Designing a minibinder against an EthD domain-containing protein

The site on this EthD domain-containing protein from Actinomycetota posed a mixed chemical problem. A basic helix lay beside acidic loops, with hydrophobic side chains and exposed backbone between the charges, and a 66-residue, two-helix binder had to accommodate them all. Every structure and binding outcome described here came from computation rather than measurement.

Target sequence: MPKGVMVIQTSPSDPSREDEFNEWYSNTHLPEVCEVPGIVAARRYRVLDDTDPARHSYLAIYELEADDLTATLKELRARTASGQIGLSDTLRLDPPPSIAIYELLE

Starting binder sequence: DDEKEKKAKKILYYARKMFLSMFSMENPYDDDDEEAIREVLRENEDEYLSFMKNAFKAYERQIDRQ

The two are predicted to dock like this:
């Protein structure tokens, strides 16, 4: 069964809303994303030493396991577009989240 | 008025970049091949318009704050 990770870097839209951003992300957003078939787990990380303000401050790593990872990503995109996976204005858009997807080497 | 328009344009600009990044091939900081971008948006028009509507709705409160 194909396995991989989806690596997402994000930041709060405003430093004063960091706690609101993290609460939304961890308690609402992460669960919504993990409901997509093939997205089986997630962990969140904070940047250890933030000396570059152009970098995102938070990292989410989603573990992917599905017979068809392309179908998993297509479903994620559809739910995000429909609003089933919601957005929060505590999520910084400028710059927008970065997304990278990696397949497990075995 | 002008400030509201500027905020709205910024939201739409970056929401579009976010949508494109979900196709995993596009870096939100790169202005890639315009033909490839146009094709992705055309082939996925319904999702794109829905995403843009929902993104604008999520962020519109920021436009109205003075």
């Amino acid at each position: 069964m194909p396995k991989g990770v989806m690596v997402i870097q994000t930041s709060p839209s405003d430093p004063s809303r960091e706690d609101e951003f993290n609460e939304w992300y961890s308690n609402t957003h992460l669960p919504e994303v993990c409901e997509v078939p093939g997205i089986v787990a997630a962990r969140r990380y904070r940047v250890l030493d933030d000396t570059d303000p152009a970098r995102h401050s938070y990292l989410a790593i989603y573990e992917l396991e599905a017979d068809d990872l392309t179908a998993t990503l297509k479903e994620l995109r559809a739910r995000t577009a429909s609003g089933q996976i919601g957005l929060s204005d505590t999520l910084r858009l400028d710059p927008p989240p970065s997304i990278a997807i990696y397949e497990l080497l075995e | 008025d002008d400030e509201k328009e500027k905020k709205a344009k910024k939201i739409l600009y970056y929401a579009r970049k976010m949508f494109l990044s979900m196709f995993s091939m596009e870096n939100p900081y790169d202005d890639d091949d315009e033909e490839a971008i146009r094709e992705v948006l055309r082939e996925n028009e319904d999702e794109y318009l829905s995403f843009m509507k929902n993104a604008f709705k999520a962020y519109e409160r920021q436009i109205d704050r003075q």

Each mutant was compared with the reference, the best design up to that point. Replaced residues always belong to the binder, and the partners they touched to the target.

Mutant 1 had threonine in place of Ser50, tyrosine in place of Phe51, methionine in place of Ala55 and methionine in place of Gln62. Ser50 and Phe51 had hydrogen-bonded to the Ala81 backbone, with Phe51 also packed against Thr80, Ala81 and Leu87. Ala55 had grazed Leu87, and Gln62 had bonded to the Asp89 backbone. The mutant was far inferior by the score and gave no reliable pose. Added bulk may have crowded the target around Ala81.

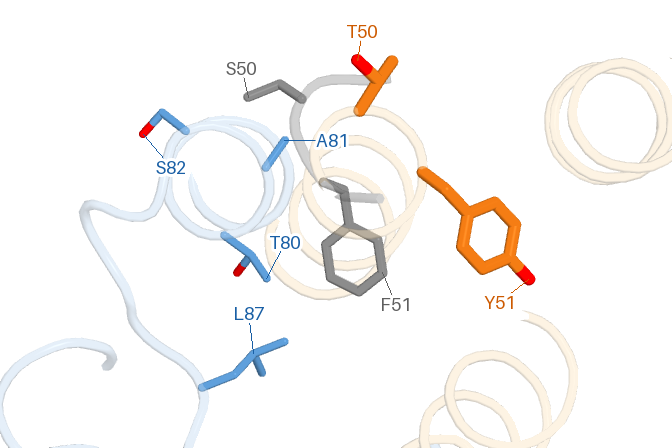
Tyrosine in place of Phe51 and threonine in place of Ser50, overlaid on the earlier pose near Thr80, Ala81 and Leu87, with old side chains gray, new ones orange and target residues blue. Dashes in these pictures mark polar contacts in a single prediction; the text goes by what most predictions agree on, which may be fewer bonds.

Mutant 2 put serine in place of Tyr14, which had covered Leu93, Asp94 and Pro96 and hydrogen-bonded to Asp94, and isoleucine in place of Tyr29, which had rested on Pro95. The score was essentially unchanged. Ser14 touched only Leu93 and Ile29 made no lasting contact, so neither ring seemed essential.

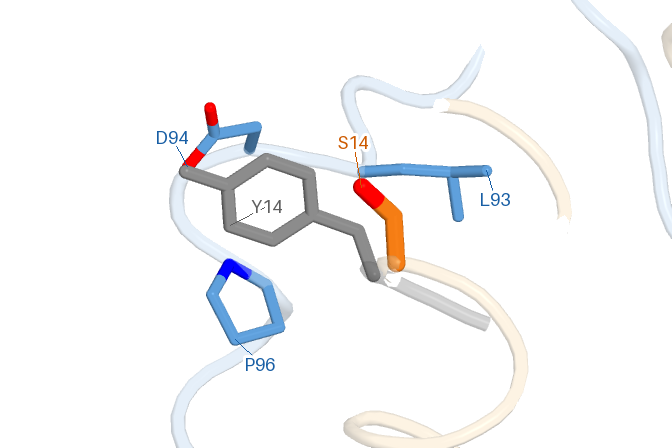
Serine in place of Tyr14, beside target Leu93, Asp94 and Pro96.

Mutant 3 carried tyrosine in place of Ile11, which had brushed Leu93, and valine in place of Ser50, the partner of the Ala81 backbone. It proved far inferior, with no dependable pose. Valine branches close to the backbone and lacks a hydroxyl, which may have suited that spot poorly, although the large Tyr11 could equally have been responsible.

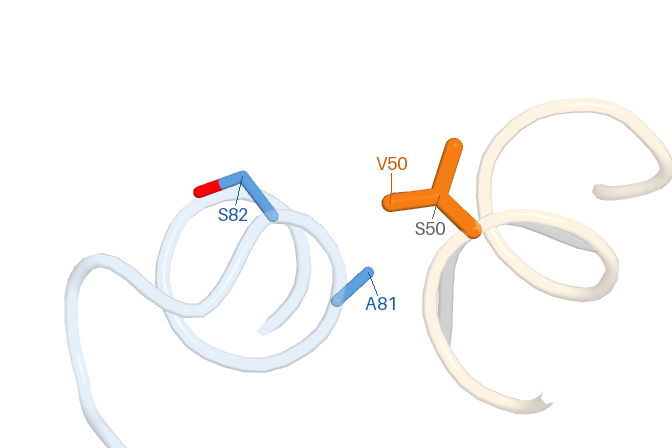
Valine in place of Ser50, beside target Ala81 and Ser82.

Mutant 4 combined glutamine in place of Tyr14, lysine in place of Glu47, tyrosine in place of Phe51 and aspartate in place of Gln62. Glu47 had formed a salt bridge with Arg77, and the others had met Asp94, Ala81 and Asp89, respectively. By the score it was far inferior, and its pose was uncertain. Repulsion was plausible, since Lys47 would have faced Arg77 and Asp62 would have faced Asp89.

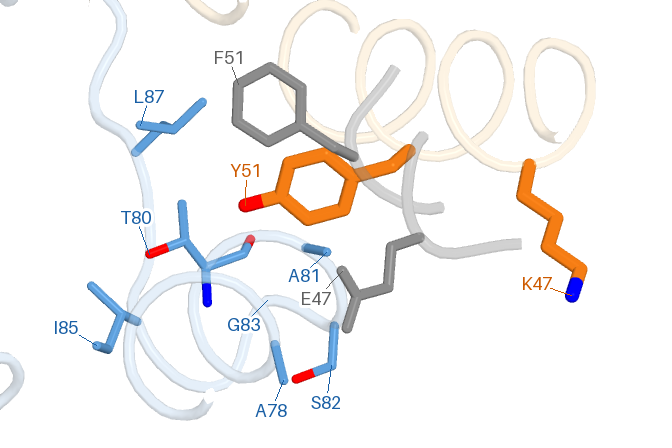
Tyrosine in place of Phe51 and lysine in place of Glu47, overlaid on the earlier pose near target Ala78, Thr80, Ala81 and Leu87.

Mutant 5 had histidine in place of Ser21, which had only just reached Ile99, and phenylalanine in place of Tyr29, the neighbor of Pro95. The result was far inferior, and no convincing pose emerged. Because position 29 had tolerated isoleucine, the rigid histidine ring was the likelier cause.

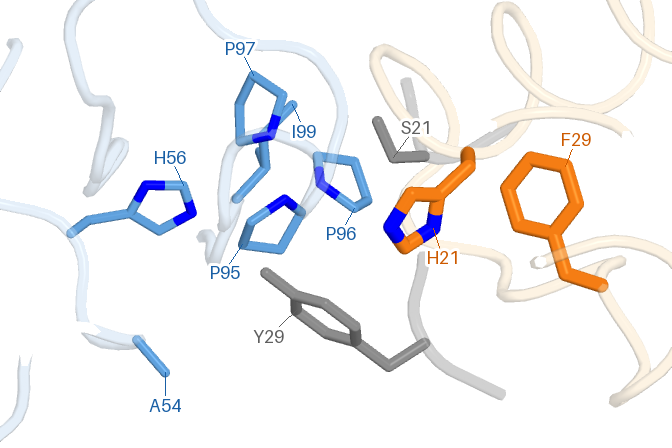
Histidine in place of Ser21 and phenylalanine in place of Tyr29, near target Pro95, Pro97 and Ile99.

Mutant 6 put glutamine in place of Ser21, at the edge of Ile99, and valine in place of Phe23, which had lain against Arg77. It was superior by the score and became the reference. Gln21 hydrogen-bonded to the Pro97 backbone and packed on Ile99, Val23 still touched Arg77, and binder Asn44 gained a hydrogen bond to that arginine. A flexible amide probably suited the exposed backbone, though neither replacement was tested alone.

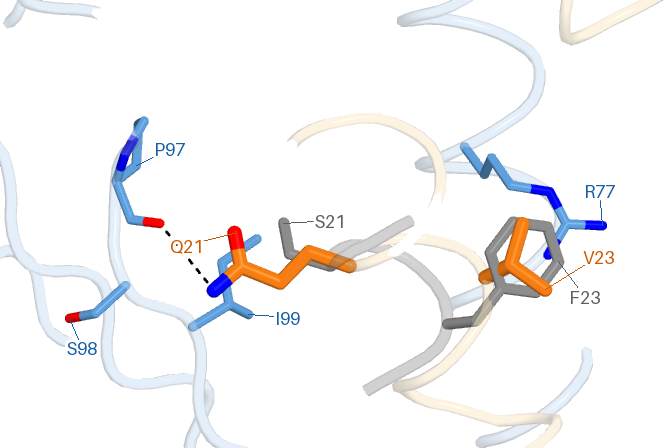
Glutamine in place of Ser21 and valine in place of Phe23, with target Arg77, Pro97 and Ile99.

Mutant 7 introduced glutamate in place of Lys10, phenylalanine in place of Val23, alanine in place of Ser50 and glutamate in place of Gln62. The old residues had supplied a salt bridge to Asp94, packing on Arg77, and hydrogen bonds to the Ala81 and Asp89 backbones. It came out about level with the reference. Glu10 and Glu62 sat near the like charges of Asp94 and Asp89, but a new salt bridge from Glu62 to target Arg17 may have compensated. Phe23 touched Arg77, and Ala50 skimmed Ala81.

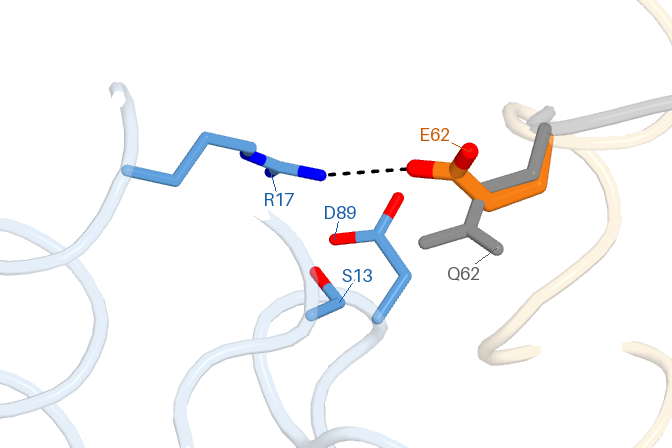
Glutamate in place of Gln62, with target Ser13, Arg17 and Asp89.

Mutant 8 had valine in place of Glu26, alanine in place of Ser50, valine in place of Ala55 and lysine in place of Gln62. Glu26 had bridged to Arg77 and packed on Thr70, Leu73 and Lys74, while the others had touched Ala81, Leu87 and Asp89, respectively. The score hardly moved. Val26 kept Leu73 and Lys74, Ala50 and Val55 made only glancing contacts, and Lys62 lay on Asp89, close to the like charge of target Arg17. The Glu26 salt bridge appeared dispensable.

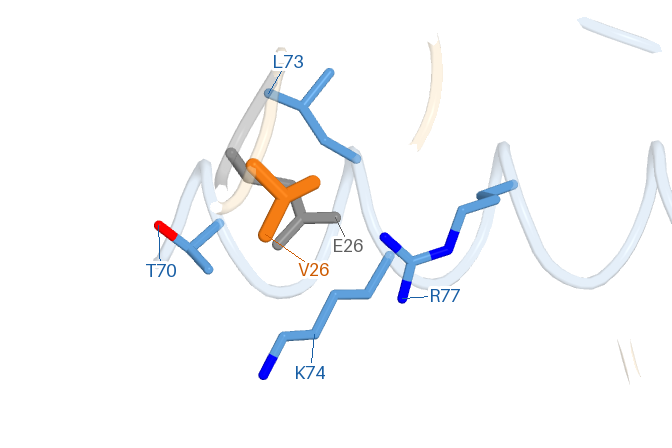
Valine in place of Glu26, with target Thr70, Leu73, Lys74 and Arg77.

Mutant 9 carried methionine in place of Ile11, asparagine in place of Met25, tryptophan in place of Tyr59 and proline in place of Gln62. Ile11 had brushed Leu93, Met25 had packed on Leu73, Ile99 and Ile101, and Tyr59 and Gln62 had bonded to the backbone at Ser88, Leu91 and Asp89. The design was far inferior. Met11 and Trp59 packed on Leu93, but the backbone bonds vanished, and Asn25 and Pro62 held no steady contact. Losing hydrophobic cover probably hurt, as may a proline within the helix.

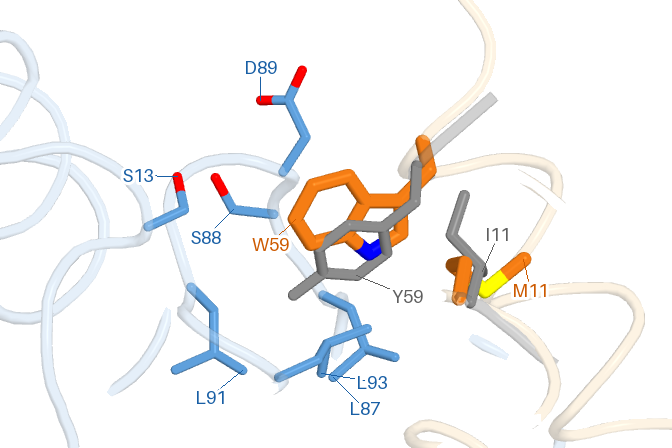
Tryptophan in place of Tyr59 and methionine in place of Ile11, near target Ser88, Asp89, Leu91 and Leu93.

Mutant 10 put valine in place of Glu26, alanine in place of Val40, alanine in place of Ser50 and threonine in place of Ala58. Glu26 had paired with Arg77, Ser50 had bonded to Ala81, Ala58 had touched Leu87, and Val40 had no regular partner. The score rated it superior, and it became the reference. Thr58 spread across Leu87, Ser88 and Asp89, while Ala40 stayed clear of the target. Val26 and Ala50 behaved as in mutant 8, which had brought no gain, so the wider reach of Thr58 was a plausible but unproven explanation.

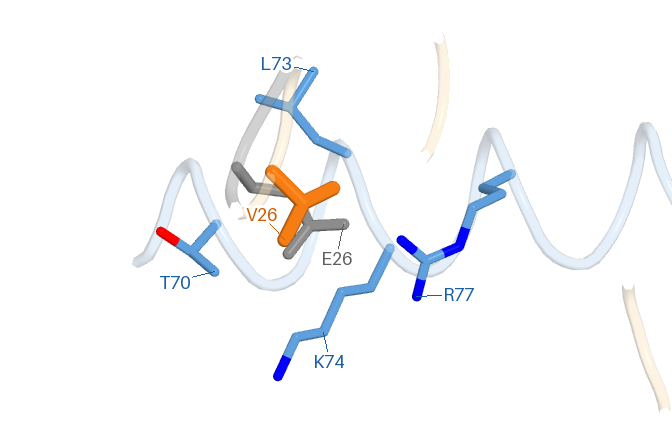
Valine in place of Glu26, beside target Thr70, Leu73, Lys74 and Arg77.

Mutant 11 had leucine in place of Glu5, which had no steady partner, and glutamine in place of Tyr14, the ring over Leu93, Asp94 and Pro96. It was comparable to the reference. Leu5 stayed off the target, and Gln14 packed on Leu93 and Asp94 without a hydrogen bond, again suggesting that this bond mattered little.

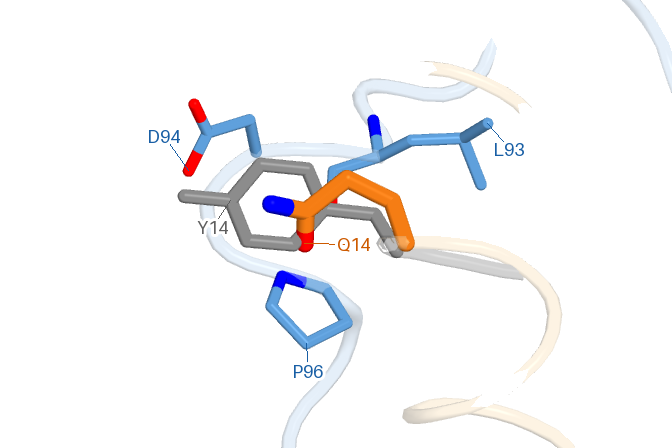
Glutamine in place of Tyr14, with target Leu93, Asp94 and Pro96.

Mutant 12 placed aspartate in place of Val23, by now only grazing Arg77, and isoleucine in place of Gln62, the partner of the Asp89 backbone. By the score, the pair was far inferior. Asp23 gained a salt bridge to Arg77, Ile62 merely packed on Asp89, and binder Met25 lost Leu73. Aspartate may have unsettled the binder's helix, but the contacts did not explain so large a drop.

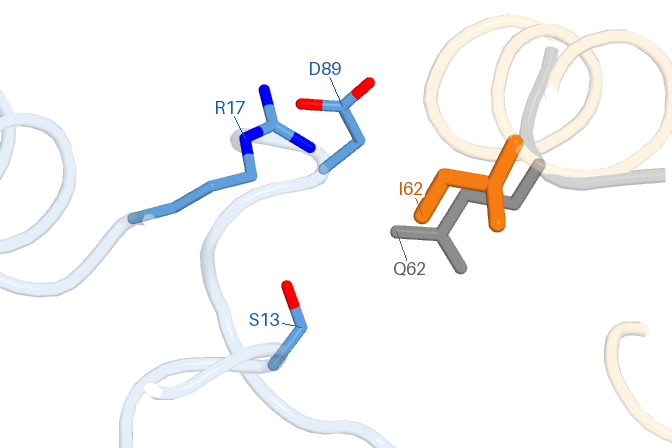
Isoleucine in place of Gln62, with target Ser13, Arg17 and Asp89.

Mutant 13 combined tryptophan in place of Tyr14, glutamate in place of Phe19, glutamine in place of Val26 and glutamine in place of Glu47. Tyr14 had covered the loop around Asp94, Val26 had met Leu73 and Lys74, and Phe19 and Glu47 had both engaged Arg77. It was far inferior and lacked a trustworthy pose. Altering two partners of Arg77 together may have been too disruptive.

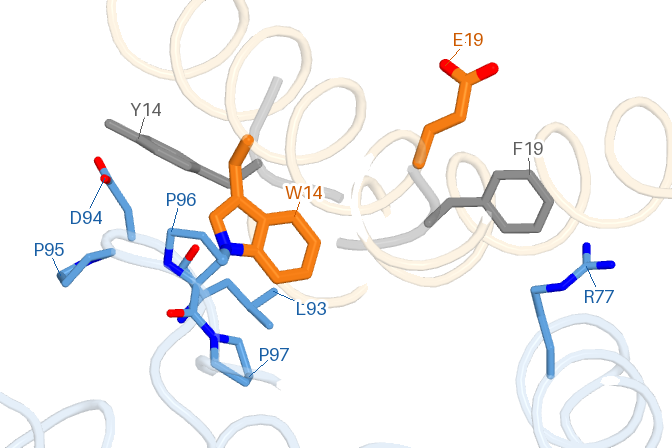
Tryptophan in place of Tyr14 and glutamate in place of Phe19, near target Arg77, Leu93, Asp94 and Pro96.

Mutant 14 carried leucine in place of Val26, glutamate in place of Asn44, methionine in place of Phe51 and glutamate in place of Arg61. Val26 had packed on Leu73 and Lys74, Asn44 had bonded to Arg77, Phe51 had covered Thr80, Ala81 and Leu87, and Arg61 had skimmed Asp89. The score marked it far inferior, and no pose was reliable. Loss of the flat Phe51 ring was one possible cause, and an acid near Asp89 another.

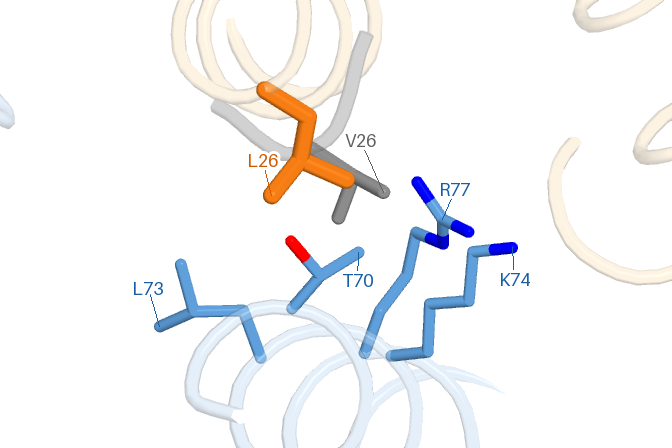
Leucine in place of Val26, with target Thr70, Leu73, Lys74 and Arg77.

Mutant 15 had phenylalanine in place of Tyr14, glutamine in place of Val26, glutamine in place of Glu47 and leucine in place of Tyr59. Tyr14 had bonded to Asp94, Val26 had touched Leu73 and Lys74, Glu47 had bridged to Arg77, and Tyr59 had bonded to the Ser88 and Leu91 backbones. It was inferior by the score. Phe14 kept its packing and Gln26 bonded to the Thr70 backbone, but Gln47 offered Arg77 only a hydrogen bond and Leu59 touched only Leu93. Those last two losses probably outweighed the new contacts.

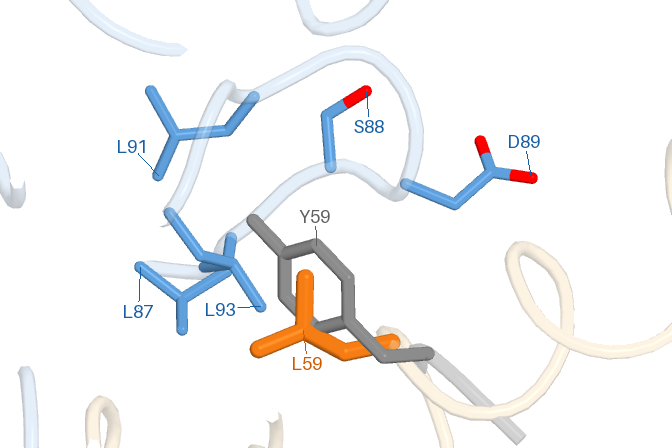
Leucine in place of Tyr59, near target Ser88, Asp89, Leu91 and Leu93.

Mutant 16 put leucine in place of Met18, which had packed on Pro97, and glutamate in place of Asp46, which had no stable contact. The score showed no real difference. Leu18 also rested on Pro97 and Glu46 remained free, suggesting that either nonpolar side chain could cover the proline.

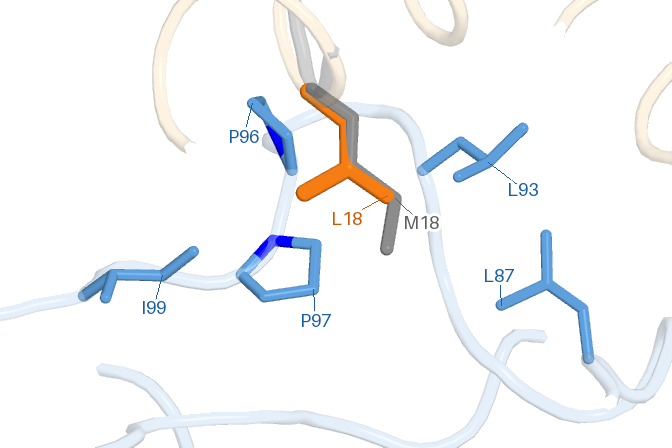
Leucine in place of Met18, near target Pro96, Pro97 and Ile99.

Mutant 17 introduced asparagine in place of Val26, serine in place of Ala50, glutamine in place of Phe51 and histidine in place of Arg61. Val26 and Phe51 had provided nonpolar packing at Leu73 and around Ala81, while Ala50 and Arg61 had lightly touched Ala81 and Asp89. This mutant was far inferior, with no credible pose. Ser50 had been present in earlier references, so suspicion fell mainly on the amides at 26 and 51.

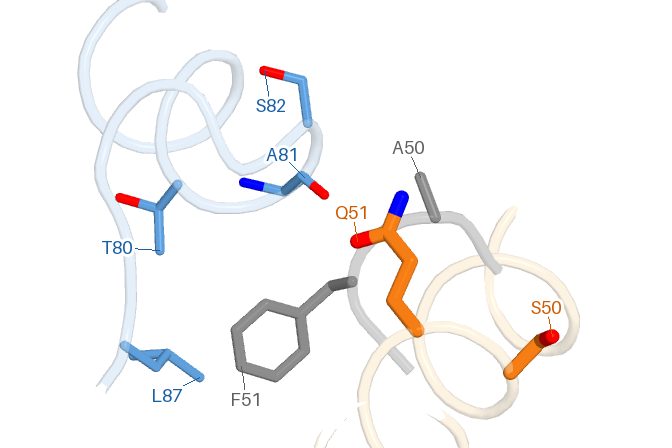
Glutamine in place of Phe51 and serine in place of Ala50, overlaid on the earlier pose near target Thr80, Ala81 and Leu87.

Mutant 18 had tryptophan in place of Tyr59, the partner of the Ser88 and Leu91 backbones, and serine in place of Arg61, at the edge of Asp89. It roughly matched the reference. Trp59 kept a bond to the Leu91 backbone and packed on Leu87, Asp89, Leu91 and Leu93, while Ser61 bonded to Asp89. Tryptophan could apparently serve here, which pointed to its companion replacements as the trouble in mutant 9.

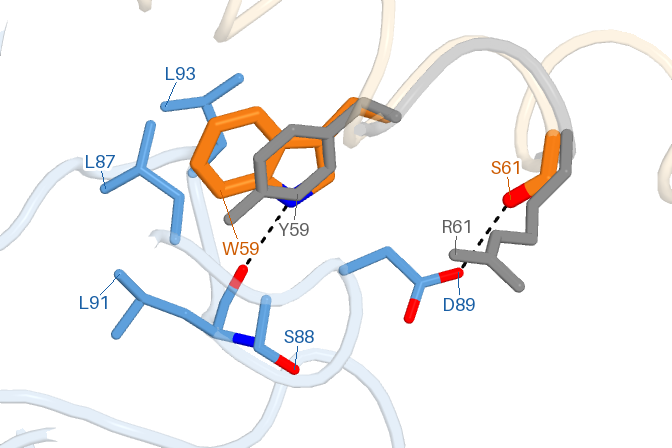
Tryptophan in place of Tyr59 and serine in place of Arg61, with target Leu87, Asp89, Leu91 and Leu93.

Mutant 19 carried phenylalanine in place of Met22, which had packed on Arg77 and Thr80, and tyrosine in place of Val23, which had grazed Arg77. The score judged it inferior. Phe22 additionally reached Leu76 and Ile99, and Tyr23 made only slight contact, but binder Phe19 and Asn44 both lost Arg77. The added rings may have disturbed the arginine's surroundings.

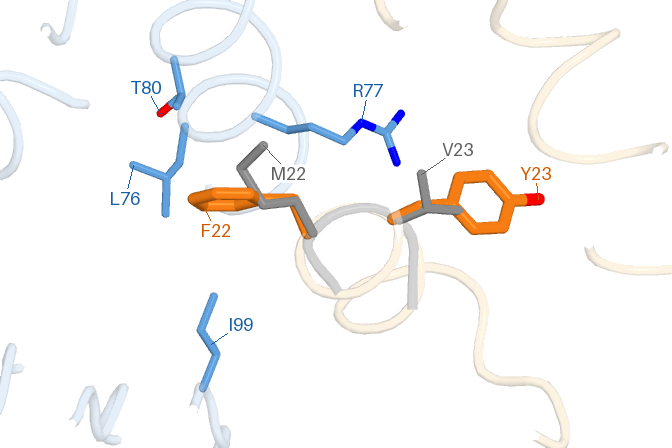
Phenylalanine in place of Met22 and tyrosine in place of Val23, near target Leu76, Arg77, Thr80 and Ile99.

The best design overall was mutant 10, which was superior to the start by the score and had a confidently predicted interface. It carried Gln21 and Val23 from mutant 6, together with Val26, Ala40, Ala50 and Thr58.

Final binder sequence: DDEKEKKAKKILYYARKMFLQMVSMVNPYDDDDEEAIREALRENEDEYLAFMKNAFKTYERQIDRQ

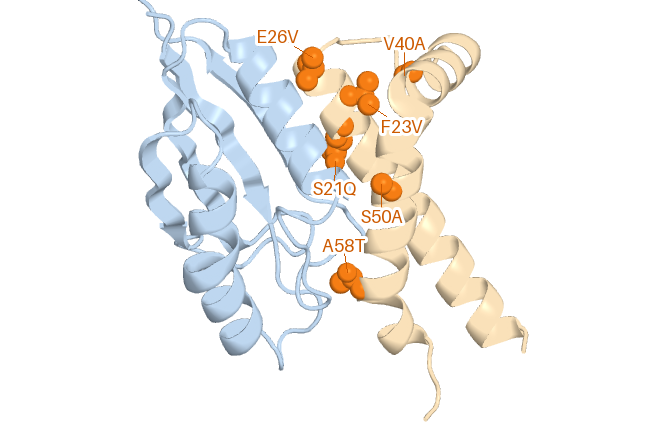
The final complex, with the target pale blue, the binder pale orange and side chains that differ from the start as orange spheres.

The predictions favored a binder that surrounded target Arg77 with an acid at 47, an amide at 44 and nonpolar packing from Phe19 and Met22. They favored Phe51 over target Thr80, Ala81 and Leu87, and Met25 over target Leu73, Leu76, Ile99 and Ile101. Exposed target backbone was met by Gln21 at Pro97, Asn54 at Ala81 and Ser82, and an aromatic hydrogen-bond donor at 59 near Leu91, with Thr58 packed alongside. Binder position 14 accepted smaller polar residues, 18 took methionine or leucine, 26 took valine or glutamate, and 50 did best with serine or alanine.

The predictions disfavored every mutant that replaced binder Phe51, Glu47 or Met25, put a branched residue at 50, or put a nonpolar residue at 62. Each of those replacements came with others, so these cautions remained inferences. Extra salt bridges or broader packing did not by themselves improve predicted binding.